Researcher: How does a binder grip a site made largely of cysteine-rich loops, with acidic side chains nearby and few large hydrophobic ones? The target is a ferredoxin from the Terrabacteria group, and the binder is a nanobody.

Target sequence: MKTKIIREDCIACGNCNAICPDVYDYDEDGIAYCIIDDNKMTEEVAEKYRSLVLEAKINCPTEAVFVEED

Starting nanobody: QVQLVESGGGLVQAGGSLRLSCTASGRSISTYAVAWFRQAPGKERDRVSAIRSDGDYTWYHDSVKGRFTISRDNAKNTVYLQMNSLKPEDTAVYYCAAIGDGYYAPGPLQWYWGQGTQVTVSS

Predicted structure:
């Protein structure tokens, strides 16, 4: 499972960080990004985060949380 | 918790316009992000547009950009979707849904859904 934030879809609501702060944080513009791999889709998330990543996707108002499942 | 009621759906000719309203009760909508979803027959429910709790950020699915406008009036506890230049492929049940802002929501976030309003666009 890999994840990123689609920046142009993010409305900066803070939901993904609130759900999974170990995977998602804010950049200097207040837009979310995946901190594991600098939003580049190069690293798999640890197994313990899989359910939280999916929760972040579901609870994103715009579905800016992109998730690639294996 | 928050209850949402959609209104303004109906039958309209292609090229026409409708304005949907989503009015909240039980709680103020002012701490919620709101999204409009739609579900066409045989399709999954998809996001159409969204607006942040303060109204400073809006988002539109590419299929509706330039035709639909989302807005909110927190004093009236209402979110609107102005739909212009309607096409037959816009035919669906439209749902408004609210989710807490991550900064204001203590505990797990969840969606609160309206009942839906039918929009039918005839050719």
């Amino acid at each position: 499972m890999k994840t990123k934030i689609i920046r142009e879809d993010c409305i900066a609501c803070g939901n993904c960080n609130a759900i999974c702060p170990d995977v998602y944080d804010y950049d200097e513009d207040g837009i979310a990004y995946c901190i594991i791999d600098d939003n580049k889709m190069t690293e798999e998330v640890a197994e313990k985060y899989r359910s939280l990543v999916l929760e972040a996707k579901i609870n994103c108002p715009t579905e800016a949380v992109f998730v690639e499942e294996d | 918790q928050v209850q949402l009621v959609e209104s303004g759906g109906g039958l309209v000719q292609a090229g026409g316009s409708l304005r949907l309203s989503c009015t909240a009760s039980g709680r103020s909508i002012s701490t919620y992000a709101v999204a409009w979803f739609r579900q066409a027959p045989g399709k999954e429910r998809d996001r159409v547009s969204a607006i942040r709790s303060d109204g400073d950020y809006t988002w539109y699915h590419d299929s509706v950009k330039g035709r639909f406008t989302i807005s909110r009036d927190n004093a009236k506890n209402t979110v609107y979707l102005q739909m212009n230049s309607l096409k037959p492929e816009d035919t669906a049940v439209y749902y408004c849904a609210a989710i807490g802002d991550g900064y204001y929501a203590p505990g797990p976030l969840q969606w609160y859904w309206g009942q839906g309003t039918q929009v039918t666009v005839s050719s």

Modeller: Such a surface calls for a close fit and well-placed hydrogen bonds. Every structure and outcome here is a computed prediction, untested by experiment. Numbering is sequential along each chain, with no antibody scheme, and all mutations are in the binder.

Researcher: With the starting design as the current lead, what do p.Trp59Arg and p.Tyr103Ile do?

Modeller: Computed binding goes down sharply. In the lead, CDR2's Trp59 hydrogen-bonds to target Asp9 and rests against Thr62, while CDR3's Tyr103 covers target Cys13, Gly14 and Tyr26. The mutant removes both rings and has no reliable pose, so the blame cannot be divided.

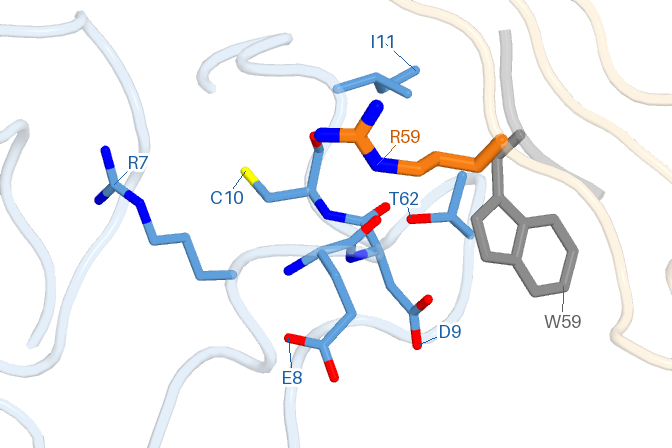
p.Trp59Arg near target Asp9 and Thr62, with the old side chain gray, the new one orange and target residues blue. Only one of the repeated predictions is pictured each time, with dashes for its possible hydrogen bonds; the discussion ignores those that don't recur across predictions.

Researcher: What about p.Ile99Leu, p.Gly102Ala and p.Leu109Ala, all in CDR3?

Modeller: The set is predicted to be deleterious. In the lead, Ile99 touches target Asn59, Gly102's backbone bonds to target Cys13 and Asn15, and Leu109 lies on target Asn15 and Ile19. Alanine at 109 may fall short of that helix, but the mutant's placement is too uncertain to tell.

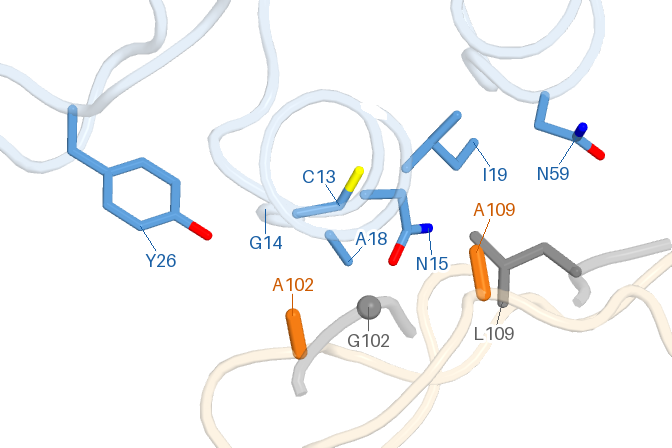
p.Gly102Ala and p.Leu109Ala beside target Cys13, Asn15 and Ile19.

Researcher: And p.Arg52His with p.Gly100Asp?

Modeller: Computed binding stays about level, and the lead stands. CDR2's Arg52 bonds to the backbone of target Ile11 and Ala12; histidine keeps only Ala12. Asp100 loses glycine's backbone bond to target Asn15. A new bond from binder Tyr57 to target Asp29's backbone may help compensate.

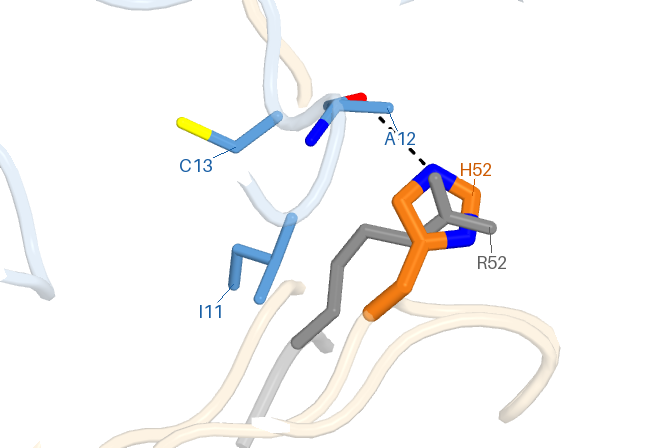
p.Arg52His beside target Ile11 and Ala12.

Researcher: How do p.Ile99Val and p.Asp101Tyr fare?

Modeller: This mutant is far less likely to bind, by the model, and has no dependable pose. Valine shortens the side chain that meets target Asn59. Tyrosine adds bulk where CDR3's Asp101 only grazes target Cys13 and Asn15. Either could unsettle the loop.

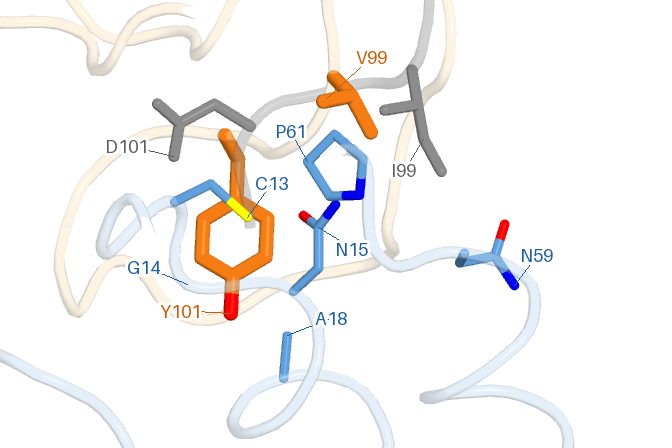
p.Ile99Val and p.Asp101Tyr near target Cys13, Asn15 and Asn59.

Researcher: Suppose p.Tyr57Trp comes with p.Ile99Leu?

Modeller: Computed binding drops steeply, leaving no trustworthy arrangement. Tryptophan enlarges the CDR2 ring lying on target Ile11, and leucine moves a branch beside target Asn59. Every substitution of Ile99 so far accompanies a loss, which suggests its shape matters, though it never changes alone.

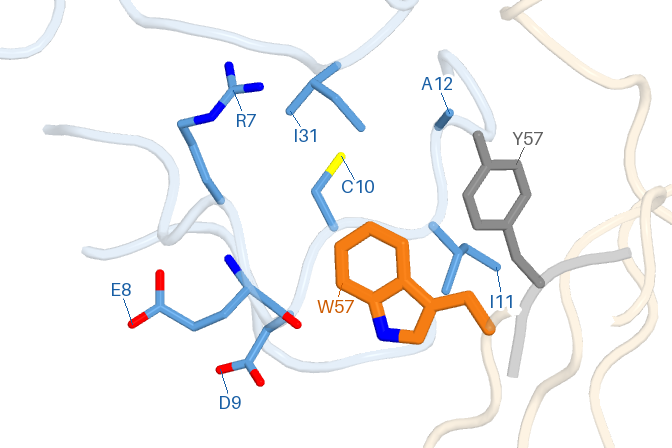
p.Tyr57Trp beside target Ile11 and Ala12.

Researcher: What happens with p.Ala33Val, p.Arg52Leu and p.Trp59Asn?

Modeller: Together they are predicted to be strongly deleterious, and the complex cannot be placed with confidence. Valine might crowd target Pro61, which CDR1's Ala33 touches. Leucine cannot make arginine's side-chain hydrogen bonds, and asparagine offers target Asp9 and Thr62 much less surface than tryptophan.

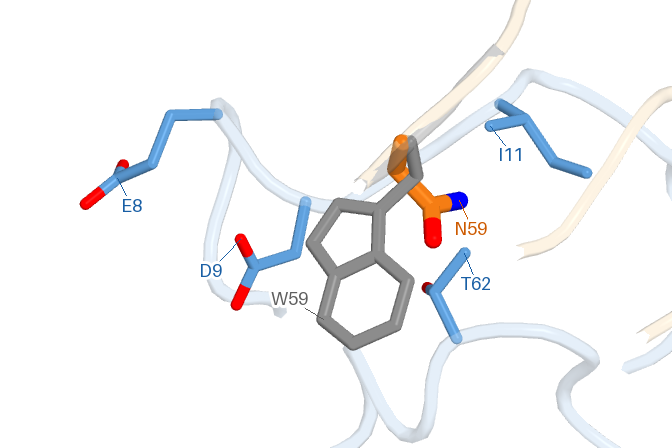
p.Trp59Asn near target Asp9 and Thr62, with the mutant laid onto the earlier design's pose.

Researcher: And p.Arg52Asn with p.Leu109Ile?

Modeller: Computed binding goes up, and both mutations enter the current lead. Ile109 keeps leucine's contacts with target Asn15 and Ile19 and adds Asn59, perhaps because its branching better suits the space between those helices. Asn52 retains the backbone bond to target Ile11 but loses Ala12, while binder Tyr57 gains one to target Asp29. Neither mutation can claim sole credit.

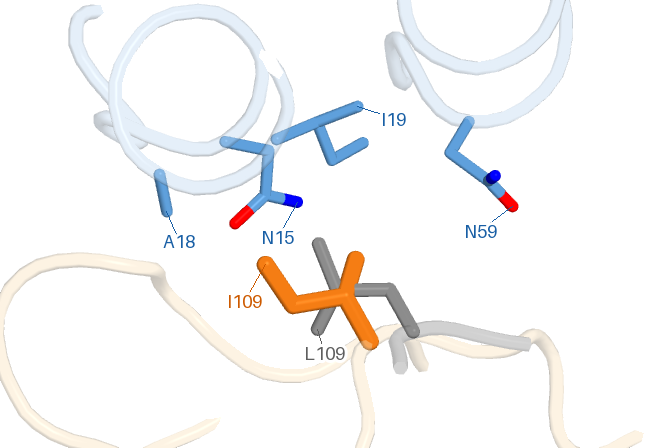
p.Leu109Ile among target Asn15, Ile19 and Asn59.

Researcher: What comes of p.Ile51Met and p.Trp59Phe in CDR2?

Modeller: The mutant is less likely to bind, by the model. Position 51 hardly meets target Ile11 either way. Phe59 still covers target Asp9 and Thr62 but lacks the ring NH that bonds to Asp9, a plausible cause. The binder's framework Arg47 also loses its bond to target Ile58, and binder Ala50 leaves target Pro61.

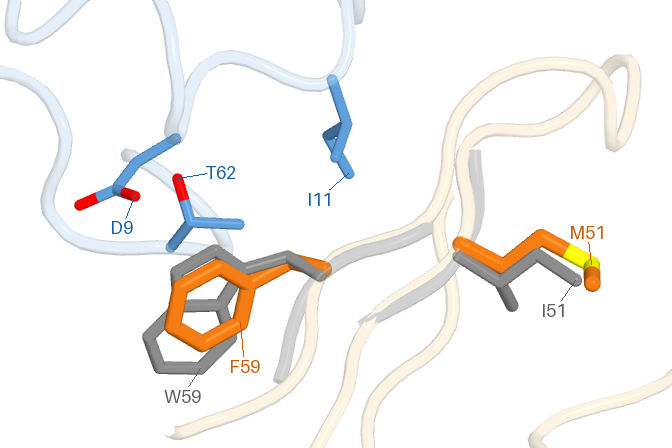
p.Trp59Phe and p.Ile51Met near target Asp9, Ile11 and Thr62.

Researcher: How about p.Ala33Ser, p.Asn52Arg and p.Tyr57Arg?

Modeller: The trio is predicted to be beneficial and becomes the current lead. Ser33 settles against target Pro61, which alanine by now only brushes, and Arg52 recovers the bond to target Ala12. Arg57 keeps target Ile11 but gives up tyrosine's contacts with Ala12, Asp29 and Ile31, and binder Arg47 loses its salt bridge to target Glu63. These mixed changes do not fully explain the gain; added positive charge may suit this acidic target.

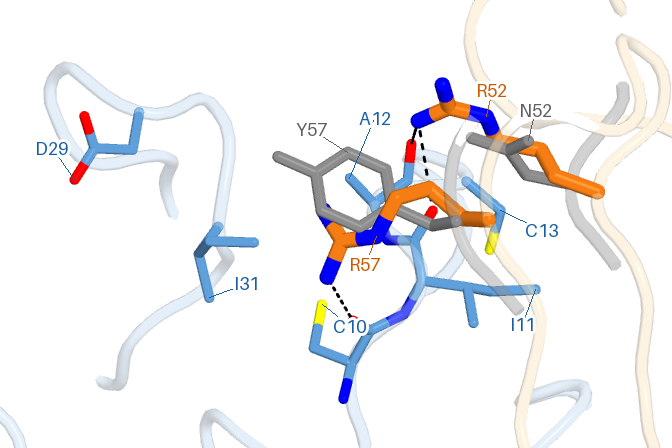
p.Tyr57Arg and p.Asn52Arg around target Ile11, Ala12 and Asp29.

Researcher: What do p.Gly102Met and p.Tyr103Ile do?

Modeller: Computed binding rises, so both join the current lead. Met102 keeps the backbone bond to target Cys13, loses the one to Asn15, and lays its flexible side chain over Gly14 and Ala18. Ile103 only skims the target, giving up tyrosine's packing. Methionine's new hydrophobic contact plausibly outweighs that loss.

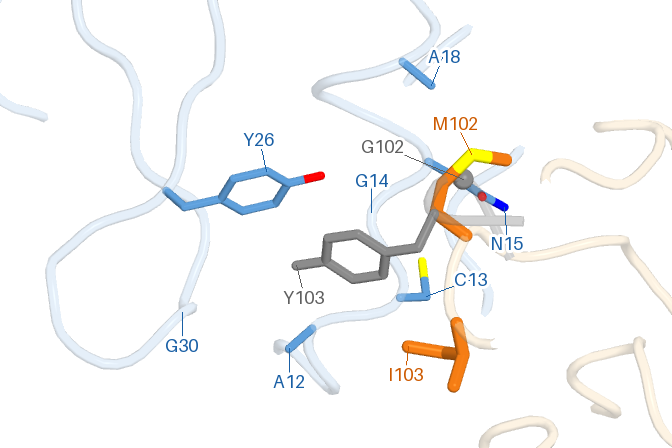
p.Gly102Met and p.Tyr103Ile near target Cys13, Gly14, Ala18 and Tyr26.

Researcher: And p.Arg57Pro with p.Trp111Asn?

Modeller: By the model, binding becomes much less likely. CDR3's Trp111 bonds to target Ile58's backbone and covers Pro61; the small asparagine does neither. Pro57 touches target Ile11 but loses Ala12, which arginine reaches in this lead. Removing the tryptophan probably hurts, though proline could also distort CDR2.

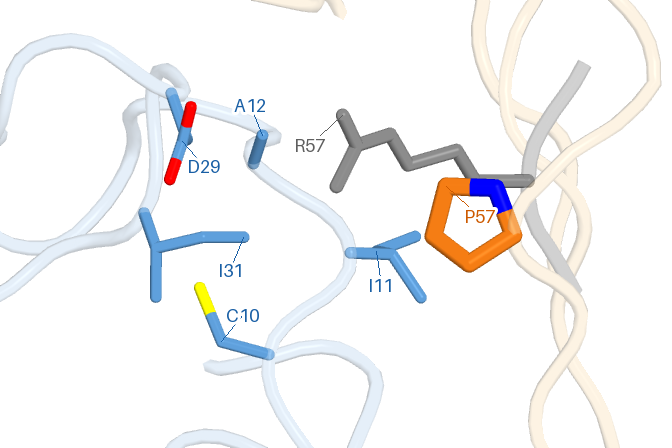
p.Arg57Pro beside target Ile11 and Ala12.

Researcher: What follows from p.Ala50Val, p.Arg52Leu and p.Thr58Ile in CDR2?

Modeller: Computed binding falls a long way. Leu52 touches target Ile11 and Cys13 but forfeits arginine's hydrogen bonds. Val50 extends from target Pro61 to Ile11 and Thr62, while binder Ser33 loses Pro61 and binder Arg47 rearranges its bonds. Position 58 remains peripheral. Extra hydrophobic contact apparently cannot replace the polar fit.

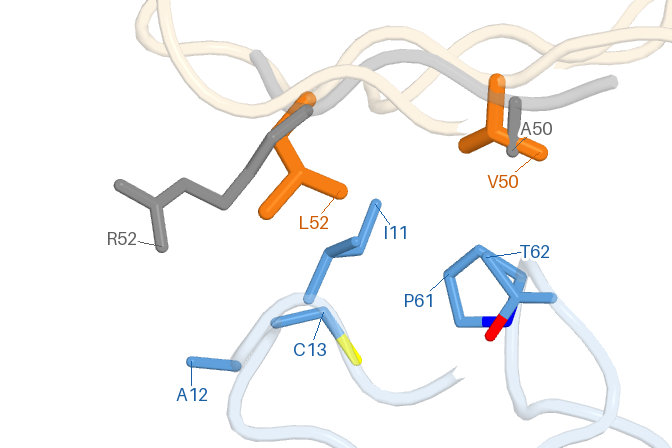
p.Arg52Leu and p.Ala50Val near target Ile11, Cys13 and Pro61.

Researcher: How do p.Gly100Pro and p.Ile109Val fare?

Modeller: The prediction is strongly deleterious. Pro100 keeps the backbone bond to target Asn15, but the shorter Val109 no longer reaches that residue. Binder Met102 shifts from target Gly14 toward Asn15, and binder Arg52 loses its bond to target Ala12. A stiffer, less well-packed CDR3 may be responsible.

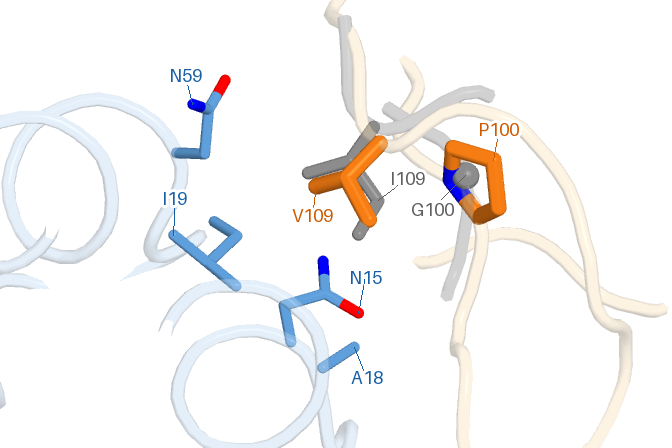
p.Ile109Val and p.Gly100Pro near target Asn15, Ile19 and Asn59.

Researcher: What about p.Arg57Tyr with p.Asp101Thr?

Modeller: Computed binding goes down heavily, with no credible pose. Arg57 lies on target Ile11 and Ala12, and Asp101 now rests on target Cys13. Earlier leads accommodate Tyr57, so suspicion falls partly on threonine reshaping CDR3, although the lost arginine may matter too.

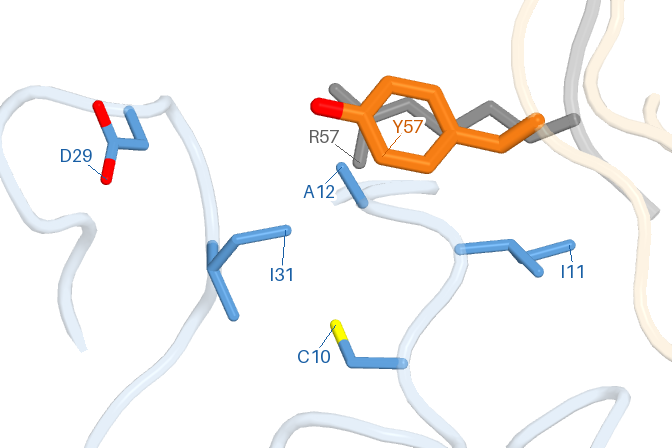
p.Arg57Tyr near target Ile11, Ala12 and Asp29.

Researcher: And p.Arg57Lys with p.Met102Gly?

Modeller: This pair makes binding less likely, by the model. Lysine preserves the charge and the contact with target Ile11 but misses Ala12. Gly102 regains its backbone bond to target Asn15 yet leaves Gly14 and Ala18 uncovered. That supports a role for methionine's packing without isolating it.

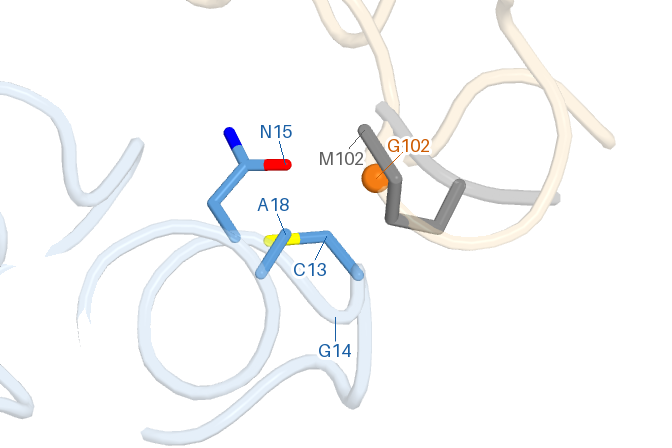
p.Met102Gly beside target Gly14, Asn15 and Ala18.

Researcher: What happens with p.Ser33Asn, p.Arg52Tyr and p.Ile103Thr?

Modeller: They are predicted to be highly deleterious, and the pose is unresolved. Asparagine adds bulk beside target Pro61, and a rigid tyrosine may be unable to copy arginine's bonds to target Ile11 and Ala12. Ile103 has little contact to lose, making it a weaker suspect.

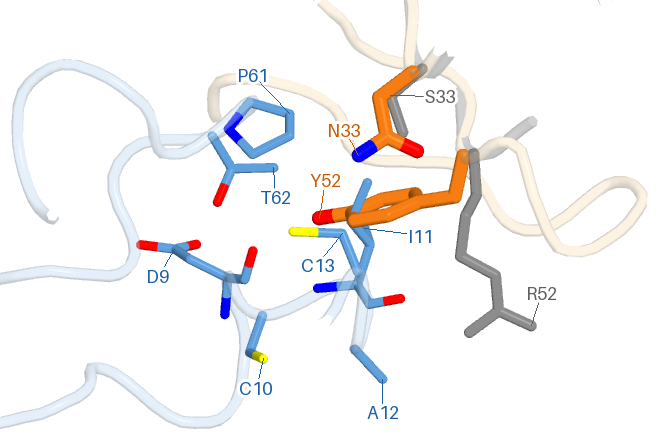
p.Arg52Tyr and p.Ser33Asn near target Ile11, Ala12 and Pro61, with the mutant laid onto the earlier design's pose.

Researcher: How about p.Arg52Pro, p.Gly100Glu and p.Ile109Met?

Modeller: Computed binding plunges, and no reliable complex emerges. Proline cannot donate hydrogen bonds to target Ile11 or Ala12. Glutamate brings bulk and negative charge near target Asn15, and methionine replaces the branched side chain on target Ile19 and Asn59. Their separate effects are unknown.

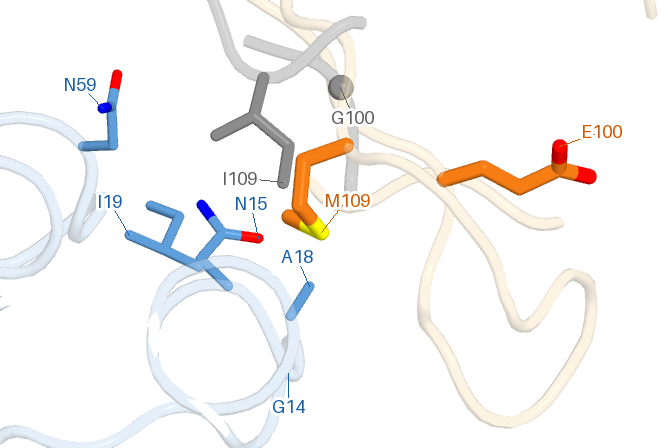
p.Ile109Met and p.Gly100Glu near target Asn15, Ile19 and Asn59.

Researcher: Which design comes out best overall?

Modeller: The current lead, carrying p.Ala33Ser, p.Tyr57Arg, p.Gly102Met, p.Tyr103Ile and p.Leu109Ile. Its interface is confidently modelled, and it is predicted to be far more likely to bind than the start.

Final sequence: QVQLVESGGGLVQAGGSLRLSCTASGRSISTYSVAWFRQAPGKERDRVSAIRSDGDRTWYHDSVKGRFTISRDNAKNTVYLQMNSLKPEDTAVYYCAAIGDMIYAPGPIQWYWGQGTQVTVSS

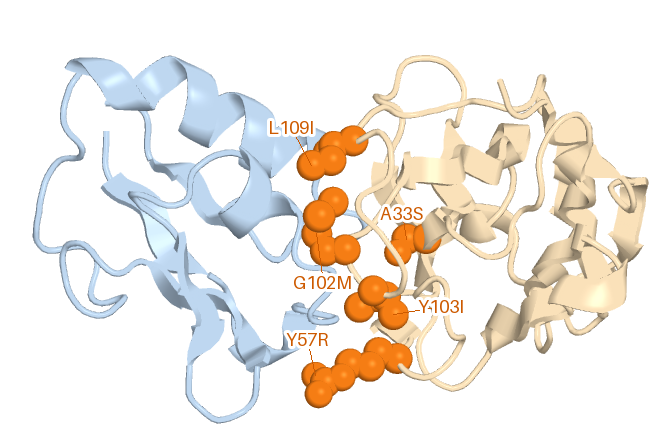
The whole final complex, with the target pale blue, the binder pale orange and side chains that differ from the start as orange spheres.

Researcher: So what does this target want from a binder?

Modeller: The predictions favor hydrogen-bond donors facing its exposed backbone. Binder Arg47 serves target Ile58, Cys60 and Thr62, and Arg52 serves target Ile11 and Ala12, with asparagine or histidine at 52 tolerated in some combinations. Binder Trp59 and Trp111 each combine a donor with a broad ring, at target Asp9 and at Ile58 and Pro61 respectively.

Around these, the model prefers small binder residues at 33 and 50 against target Pro61, and Arg57 over target Ile11. In CDR3 it favors Met102 across target Gly14 and Ala18, and isoleucines at 99 and 109 against the target's helices, with Gly100 and Asp101 retained. Position 103 need not be aromatic once Met102 is present.

Because the mutations come in groups, the cautions are inferences: avoid replacing either tryptophan, removing the donor at 52, crowding target Pro61, shortening 109 or putting proline into the contact loops.